A binder at this site on an Actinomycetes hydrolase of the HAD superfamily faces a mixed surface, where acidic side chains lie among small hydrophobic patches and several arginines. Covering nonpolar atoms is generally favorable, but stripping water from a neighboring charge is costly unless a polar partner replaces it. Here a 120-residue nanobody has to strike that balance. All structures and binding outcomes below are computational estimates, and none has been measured.

Target sequence: MQSEGSANRVVFWDFDGTLARRRGMWSGALVDALALLGPTTVTAEDLKPGLADGFPWHRPDEVVEVTDATGWWQRLAPVLVRAYRAAGVPAKSAHAAAARVATQFYRADAWELIDGATAALGLTRENGYRNVILSNHGPELAELVAALGLDRWIDLVITSALVGAEKPNPRIFRHALRVSDAGSDCWMVGDNPAADVQGARAVGIRAILADGAYADARGVTVVEAAHQIVGRSGSSSGPGHVRMRDGIADA

Starting nanobody: QVQLVESGGGLVQPGGSLRLSCAASGFIFGISAMTWVRQAPGKGPEWIAVIKLDGSIYRTDSTKGRFTISRDNAKNTLYLQMTSLKPEDTALYYCAKLLVFRGEGKIQYRGPGTQVTVSS

This is the structural model for those sequences.
Amino acid sequence: MQSEGSANRVVFWDFDGTLARRRGMWSGALVDALALLGPTTVTAEDLKPGLADGFPWHRPDEVVEVTDATGWWQRLAPVLVRAYRAAGVPAKSAHAAAARVATQFYRADAWELIDGATAALGLTRENGYRNVILSNHGPELAELVAALGLDRWIDLVITSALVGAEKPNPRIFRHALRVSDAGSDCWMVGDNPAADVQGARAVGIRAILADGAYADARGVTVVEAAHQIVGRSGSSSGPGHVRMRDGIADA
Amino acid sequence: QVQLVESGGGLVQPGGSLRLSCAASGFIFGISAMTWVRQAPGKGPEWIAVIKLDGSIYRTDSTKGRFTISRDNAKNTLYLQMTSLKPEDTALYYCAKLLVFRGEGKIQYRGPGTQVTVSS
């Protein structure tokens, strides 16, 4: 239930593929971790099939008890080991590599900002919006956000690992509304039609598909999304129109 | 669970040196910002130094360069090298895991501390 009288205007931003991108995402991180043990011929492509299931966001209807960062990674470790084993990595090396994945995944120099991310965040902030990251991510997301220099435009980082629920589950969106003290003028911007757009709309949050950095984009860029948001907040006449991305999902 | 355990304190004469250590577990040390804080009896906490995940270091002017923060990510250990110690450095020294966000540091976890006493 949205609180009557709240003054906060909020934009919720997805992270992966919306504000930043990691080289190879999870499969790239697994390759990086394995490479620390010595030369390897295993590729990111070899690892992808084993990563298609088992992450918390693959079962978004499940709500889990929040633990610390170690507990979260311990729950994920069997998925990482299975992915290595399916790619032919011997058990000892698979366990050793899996123990290094967290550090490799969250290594800031493996990430780059999406074009226009800081401009979009600046525009919404200059127009009275709080910017809040809302992402299906591990426990260390806030540290990564700060390391990438995005923290000067971000008021709050909400990562599913610290909530115990994954987008599109309504629990994480209701949590986000509550902890940000969001009023009726709030938006979700993300590149995932199901997790971000449909998930937000199911709890009454307006949403914009921002997949404009992809070659097959049907949505807008993050800068275009920011302009749509701030244009609507200053206009009293008719409802605005948002462009929707169809049929493309990226984990 | 998170644990931060300091060691290396003790009684030392003015002008002496000490190296404090902080053993960390329960979180990903190598990507965490870490800090040393001291608290003298009857005074509020004083931030000594911060080391961020990119290796950048911020330190307080009050120690005038006599204290050096460093880390060994392979051993999950934070250090504070103290030299030219003075009686006013007497305090409980503790390490903490810090989130630096928007230029502000917030302690997420802290250790129980190790006592440093500088006295002739």

Residues are numbered sequentially along each chain, not by an antibody scheme. Each candidate is built from and compared with the baseline, the best design so far.

## Candidate 1: CDR1 and CDR3

If I28S+I31F+V100N is made, binding to the target is predicted to be far poorer. In the baseline, binder I28 rests against target W73, A102, T103 and E140, binder I31 meets target Y106 and E140, and binder V100 only grazes the surface. The variant cannot be placed reliably, so its contacts are unknown. Lost hydrophobic coverage at 28 and crowding at 31 are both plausible causes.

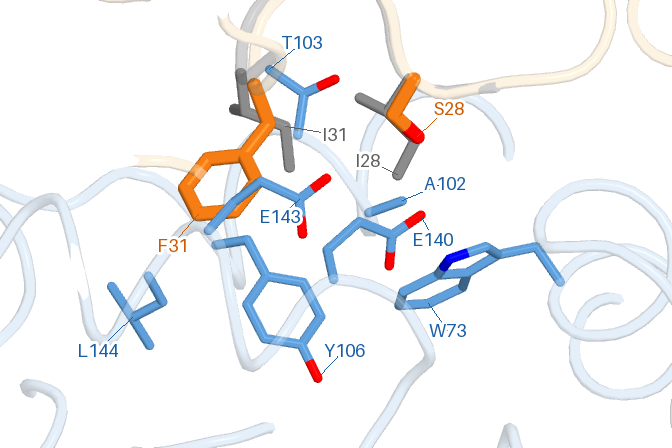
I31F and I28S overlaid on the baseline pose, with old side chains gray, new ones orange and target residues, including W73, Y106 and E140, blue. In every panel, a dashed line is a polar contact in that particular model; the text goes by what most predictions agree on, which may be fewer bonds.

## Candidate 2: three hydrophobic positions

As a variant of the baseline, I31L+L53I+F101Y is predicted to be a much weaker binder. Before the change, binder L53 covers target A147, and binder F101 lies among target V145, D151, I154 and V157. No dependable complex emerges afterward. These substitutions look conservative, yet altered branching or a hydroxyl in a largely nonpolar patch could spoil the fit. The starting design remains the baseline.

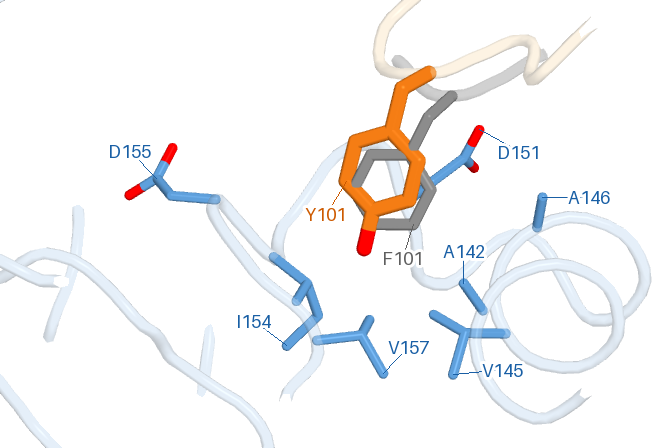
F101Y beside target V145, D151, I154 and V157.

## Candidate 3: CDR2 and CDR3

For this binder, K52R+V100Y+F101L is predicted to help binding greatly. Binder K52 has no steady partner, whereas R52 forms a salt bridge with target D151, against which binder Y100 also settles. Binder L101 lies along target I154, D155 and L156. The nanobody shifts, and its R102 gains backbone-to-backbone hydrogen bonds with target D151 and I154.

Arginine's broad charged group suits a carboxylate, and the smaller leucine may let the backbones approach, although no substitution can be credited alone. All three enter the baseline.

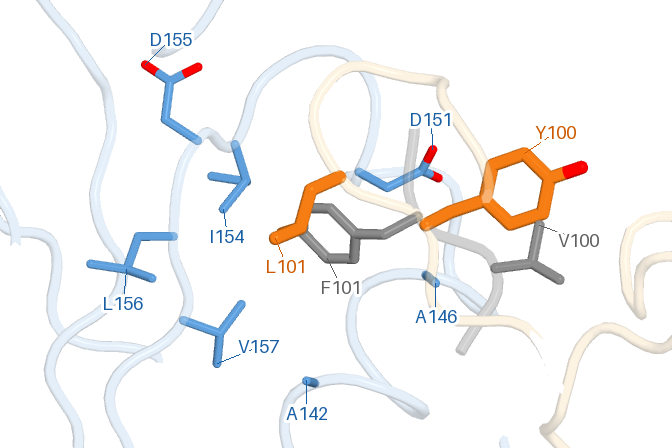
F101L and V100Y beside target D151, I154, D155 and L156.

## Candidate 4: polar replacements

Should the binder carry I31R+L99T+R102N, its affinity is expected to fall sharply. In the baseline, binder I31 touches target Y106, E143 and A147, binder L99 covers target A142, and binder R102 pairs with target D155. The variant's placement is uncertain. Asparagine cannot keep that salt bridge, and the other substitutions put polar groups where hydrocarbon sat, so several losses may add up.

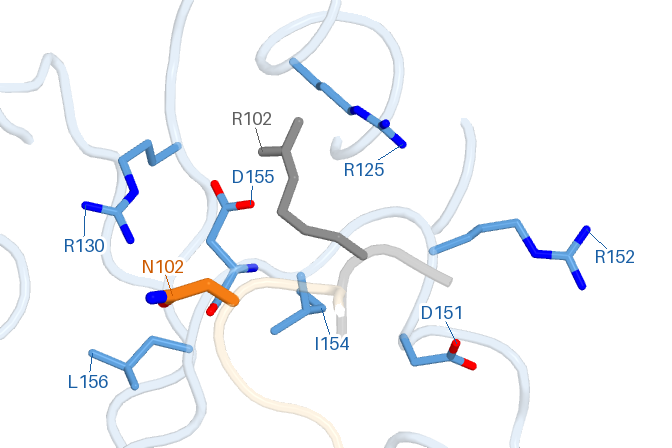
R102N overlaid on the baseline pose near target R125, D151, I154 and D155.

## Candidate 5: positions 53 and 97

Once L53A+K97R is introduced, the binder is predicted to hold the target more tightly. Binder A53 still reaches target A147, binder R97 retains the salt bridge to target E143, and binder L99 gains contact with that glutamate. Alanine may fit the helix face more comfortably than leucine, but the contacts change too little to establish a cause. Both substitutions are carried forward.

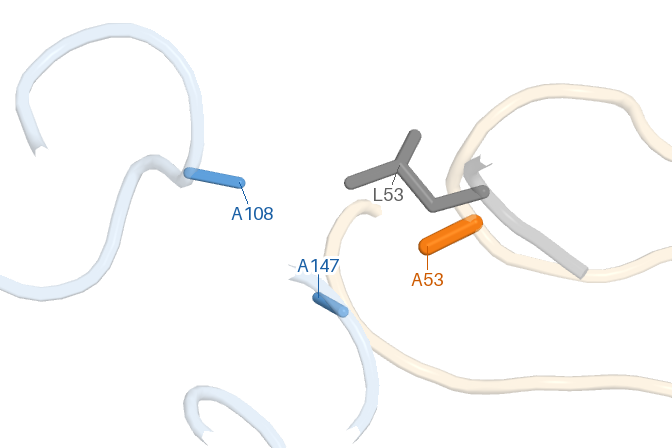
L53A beside target A108 and A147.

## Candidate 6: a ring and two amides

In simulations of the complex, the I31F+R97N+R102N variant is predicted to bind far less favorably than the baseline. It has no well-defined binding position. Neutral asparagines replace the binder arginines facing target E143 and D155, probably weakening attraction to this acidic surface. Phenylalanine may also be too bulky for the space binder I31 occupies beside target Y106 and A108.

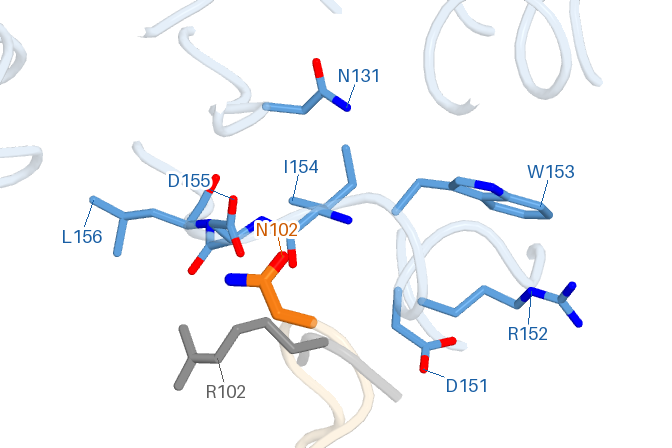
R102N overlaid on the baseline pose near target D151, I154 and D155.

## Candidate 7: larger nonpolar side chains

If A53V+L101W is made, computed binding is far poorer. Binder V53 loses the contact that alanine makes with target A147. Binder W101 occupies much the same patch as the earlier phenylalanine and hydrogen-bonds to the backbone of target I154. However, the nanobody moves, and its I31 leaves target E143 and A147. A large ring may thus gain local contacts at the expense of the wider fit.

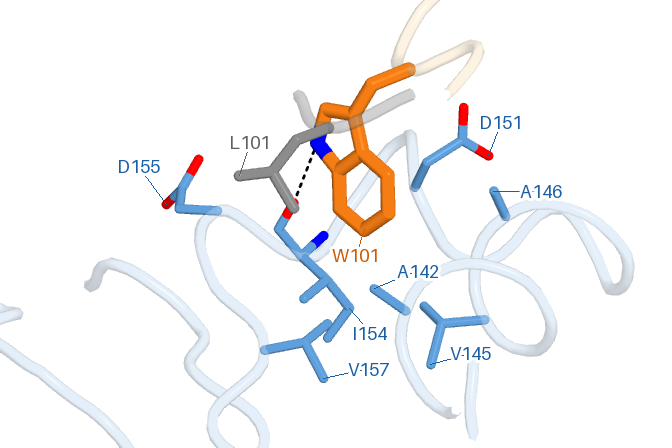
L101W among target V145, A146, D151, I154 and V157.

## Candidate 8: two isoleucines and a glycine

As a variant of the baseline, I28N+I31N+G103H is modelled as a much weaker binder. The baseline's two isoleucines both lean on target Y106, while its G103 backbone hydrogen-bonds to target D151. With no trustworthy structure for the variant, explanations are tentative: amides are poor stand-ins for hydrocarbon, and histidine may not suit a loop conformation open to glycine.

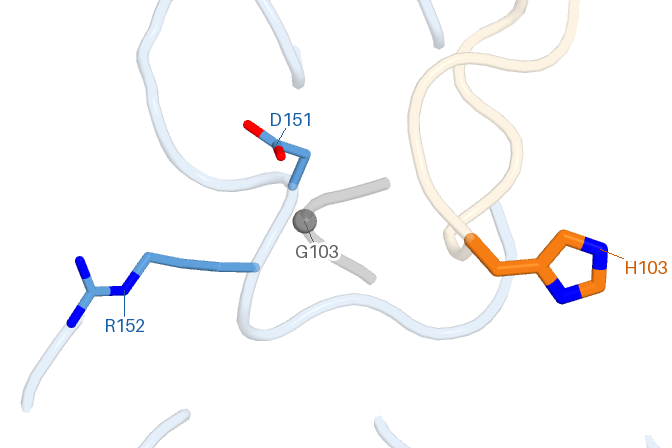
G103H overlaid on the baseline pose near target D151 and R152.

## Candidate 9: positions 55, 97 and 108

For this binder, G55T+R97K+Q108D is predicted to help binding. Binder K97 keeps the salt bridge to target E143 and also lies against that residue. Binder T55, like the glycine before it, makes no lasting contact, and binder D108 brings a negative charge near target E143, which would ordinarily be unfavorable. The contacts therefore do not clearly explain the gain. This candidate becomes the baseline.

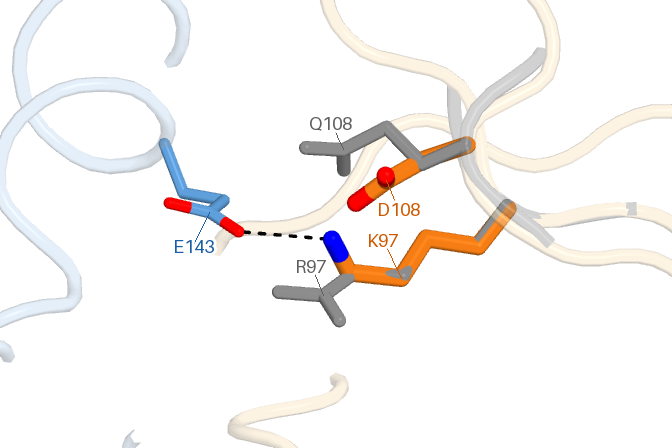
R97K and Q108D near target E143, with the previous binder overlaid on the new pose.

## Candidate 10: positions 52, 100 and 101

Should the binder carry R52K+Y100V+L101F, its affinity is expected to drop steeply. Binder K52 loses arginine's salt bridge to target D151 and its hydrogen bond to the backbone of target A146. Binder V100 merely brushes the surface, binder F101 returns to the patch around target V145 and V157, and the nanobody shifts. This reverses candidate 3 and suggests that the trio still matters after the intervening substitutions.

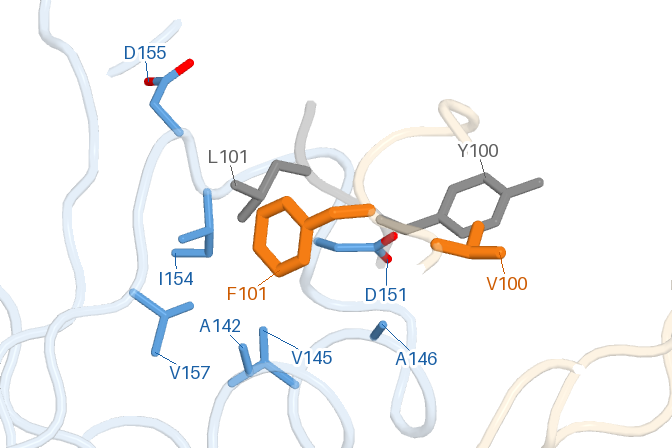
L101F and Y100V beside target V145, D151, I154 and V157.

## Candidate 11: two tyrosines and a glutamate

Once Y58D+Y100I+E104R is introduced, the binder is predicted to hold the target more loosely. Binder D58 loses tyrosine's contact with target D246, and the charge reversal at binder 104 removes a salt bridge to target R245. Each new residue has the same charge as the former partner, so repulsion may contribute. Binder I100 still touches target D151, but the backbone-to-backbone bond between that aspartate and binder G103 disappears.

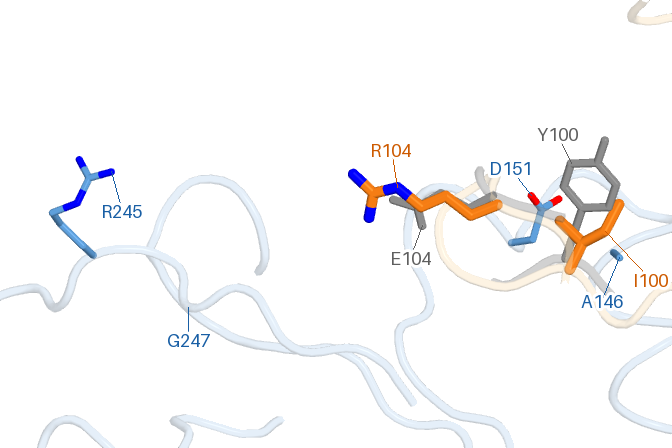
Y100I and E104R with target D151 and R245.

## Candidate 12: conservative exchanges

In simulations of the complex, the R52K+L99I variant is predicted to bind less favorably than the baseline. Lysine again fails to reproduce arginine's bonds to target A146 and D151, suggesting that positive charge alone is insufficient here. Binder I99 keeps contact with target E143 but loses target A142, and the shifted nanobody's A53 leaves target A147. Either substitution could contribute.

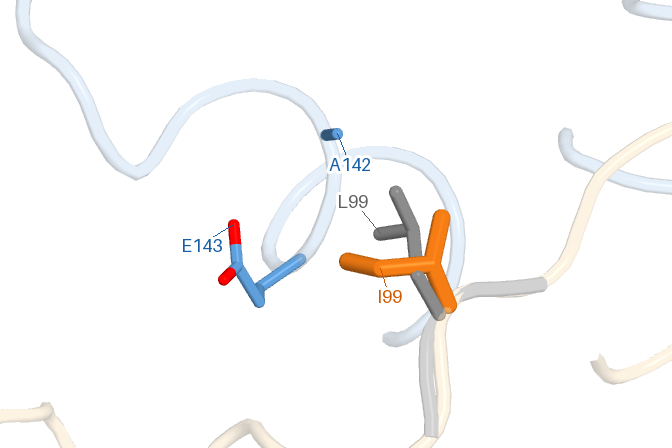
L99I beside target A142 and E143.

## Candidate 13: positions 53, 99 and 104

If A53I+L99Y+E104A is made, binding is expected to be far poorer. Binder I53 still meets target A147, but binder Y99 touches only target A142, where leucine also reaches target E143. Binder A104 cannot form the salt bridge to target R245. That missing charge pair and the extra bulk against the helix may combine, though the contacts only partly account for so large a decline.

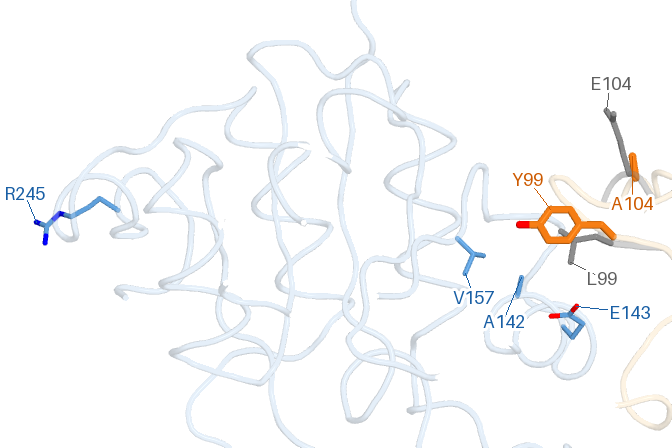
L99Y and E104A with target A142, E143 and R245.

## Candidate 14: two rings and an acid

As a variant of the baseline, R52Y+Y100E+I107W is predicted to be a far weaker binder. In the baseline, binder R52 and Y100 both engage target D151, while binder I107 skims target I248. The variant yields no reliable arrangement. Removing the aspartate's positive partner and placing another carboxylate nearby is probably costly, while the tryptophan's role is unclear.

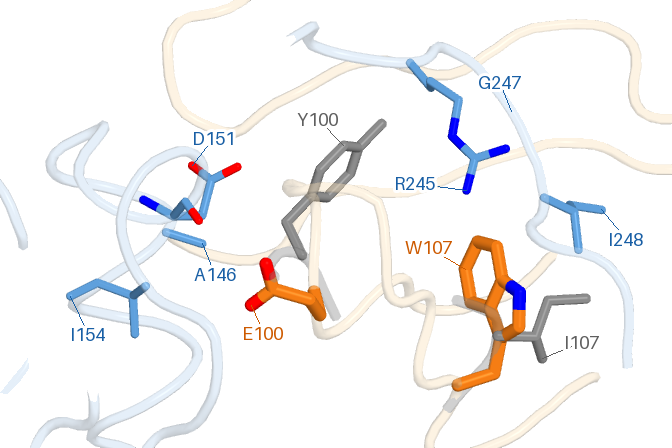
Y100E and I107W overlaid on the baseline pose near target D151 and I248.

## Candidate 15: CDR1 and CDR2

For this binder, I31M+Y58D is predicted to hinder binding severely. Binder M31 keeps target Y106 but trades target A108, E143 and A147 for E140, and binder D58 again loses target D246. The nanobody changes position, and its R52 lets go of target A146 and D151. Y58D also appears in the milder decline of candidate 11, which casts suspicion on methionine without isolating it.

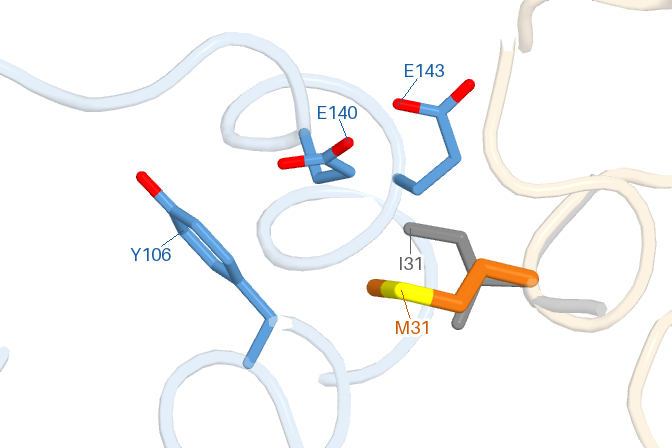
I31M near target Y106, E140 and E143, with the previous binder overlaid on the new pose.

## Candidate 16: positions 28, 31 and 102

Should the binder carry I28N+I31F+R102W, its computed affinity falls greatly. No credible bound geometry is obtained. Tryptophan cannot replace the salt bridge from binder R102 to target D155, and both binder isoleucines around target Y106 are lost. Any relief from removing a positive charge near target R130 appears to be outweighed.

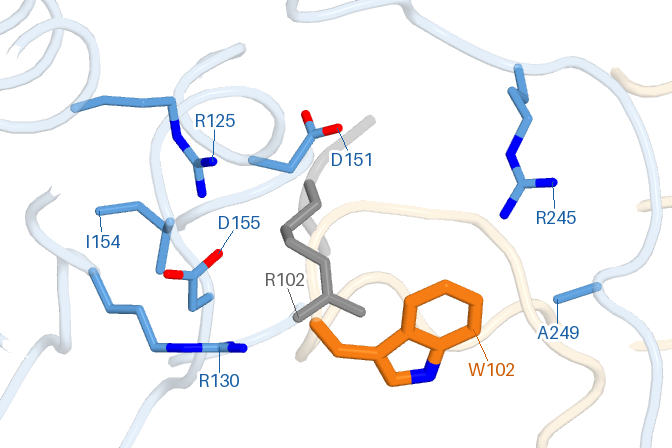
R102W overlaid on the baseline pose near target R130, D151, I154 and D155.

## The resulting design

Candidate 9 ranks highest overall, with a confidently modelled interface and far better predicted binding than the start. It differs from the starting nanobody by K52R+L53A+G55T+V100Y+F101L+Q108D, position 97 having returned to lysine.

Final nanobody: QVQLVESGGGLVQPGGSLRLSCAASGFIFGISAMTWVRQAPGKGPEWIAVIRADTSIYRTDSTKGRFTISRDNAKNTLYLQMTSLKPEDTALYYCAKLLYLRGEGKIDYRGPGTQVTVSS

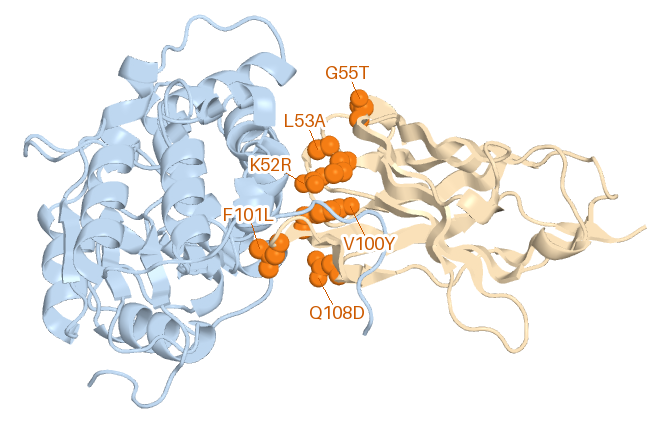
The final complex, with the target pale blue, the binder pale orange and side chains that differ from the start as orange spheres.

## What this target wants

The predictions favor positive partners for the target's acids: binder R52 for D151, binder lysine or arginine at 97 for E143, and binder R102 for D155. They also favor binder Y100 against target D151 and binder L101 along target I154 to L156, an arrangement in which the backbone of binder R102 and G103 hydrogen-bonds to the target's own.

Around this center, the favored nonpolar side chains are modest in size: binder I28 and I31 beside target Y106, binder A53 on target A147, and binder L99 over target A142 and E143. Binder W47, Y58 and E104 meet the target loop from R245 to I248, the glutamate supplying a countercharge.

The predictions disfavor polar replacements for the CDR1 isoleucines, reshaping position 31, aromatic rings at 99 or 101, lysine at 52, acids at 58 or 100, and removal of the salt-bridging charges. Because every candidate combines substitutions, these preferences are better supported as combinations than as rules for single residues.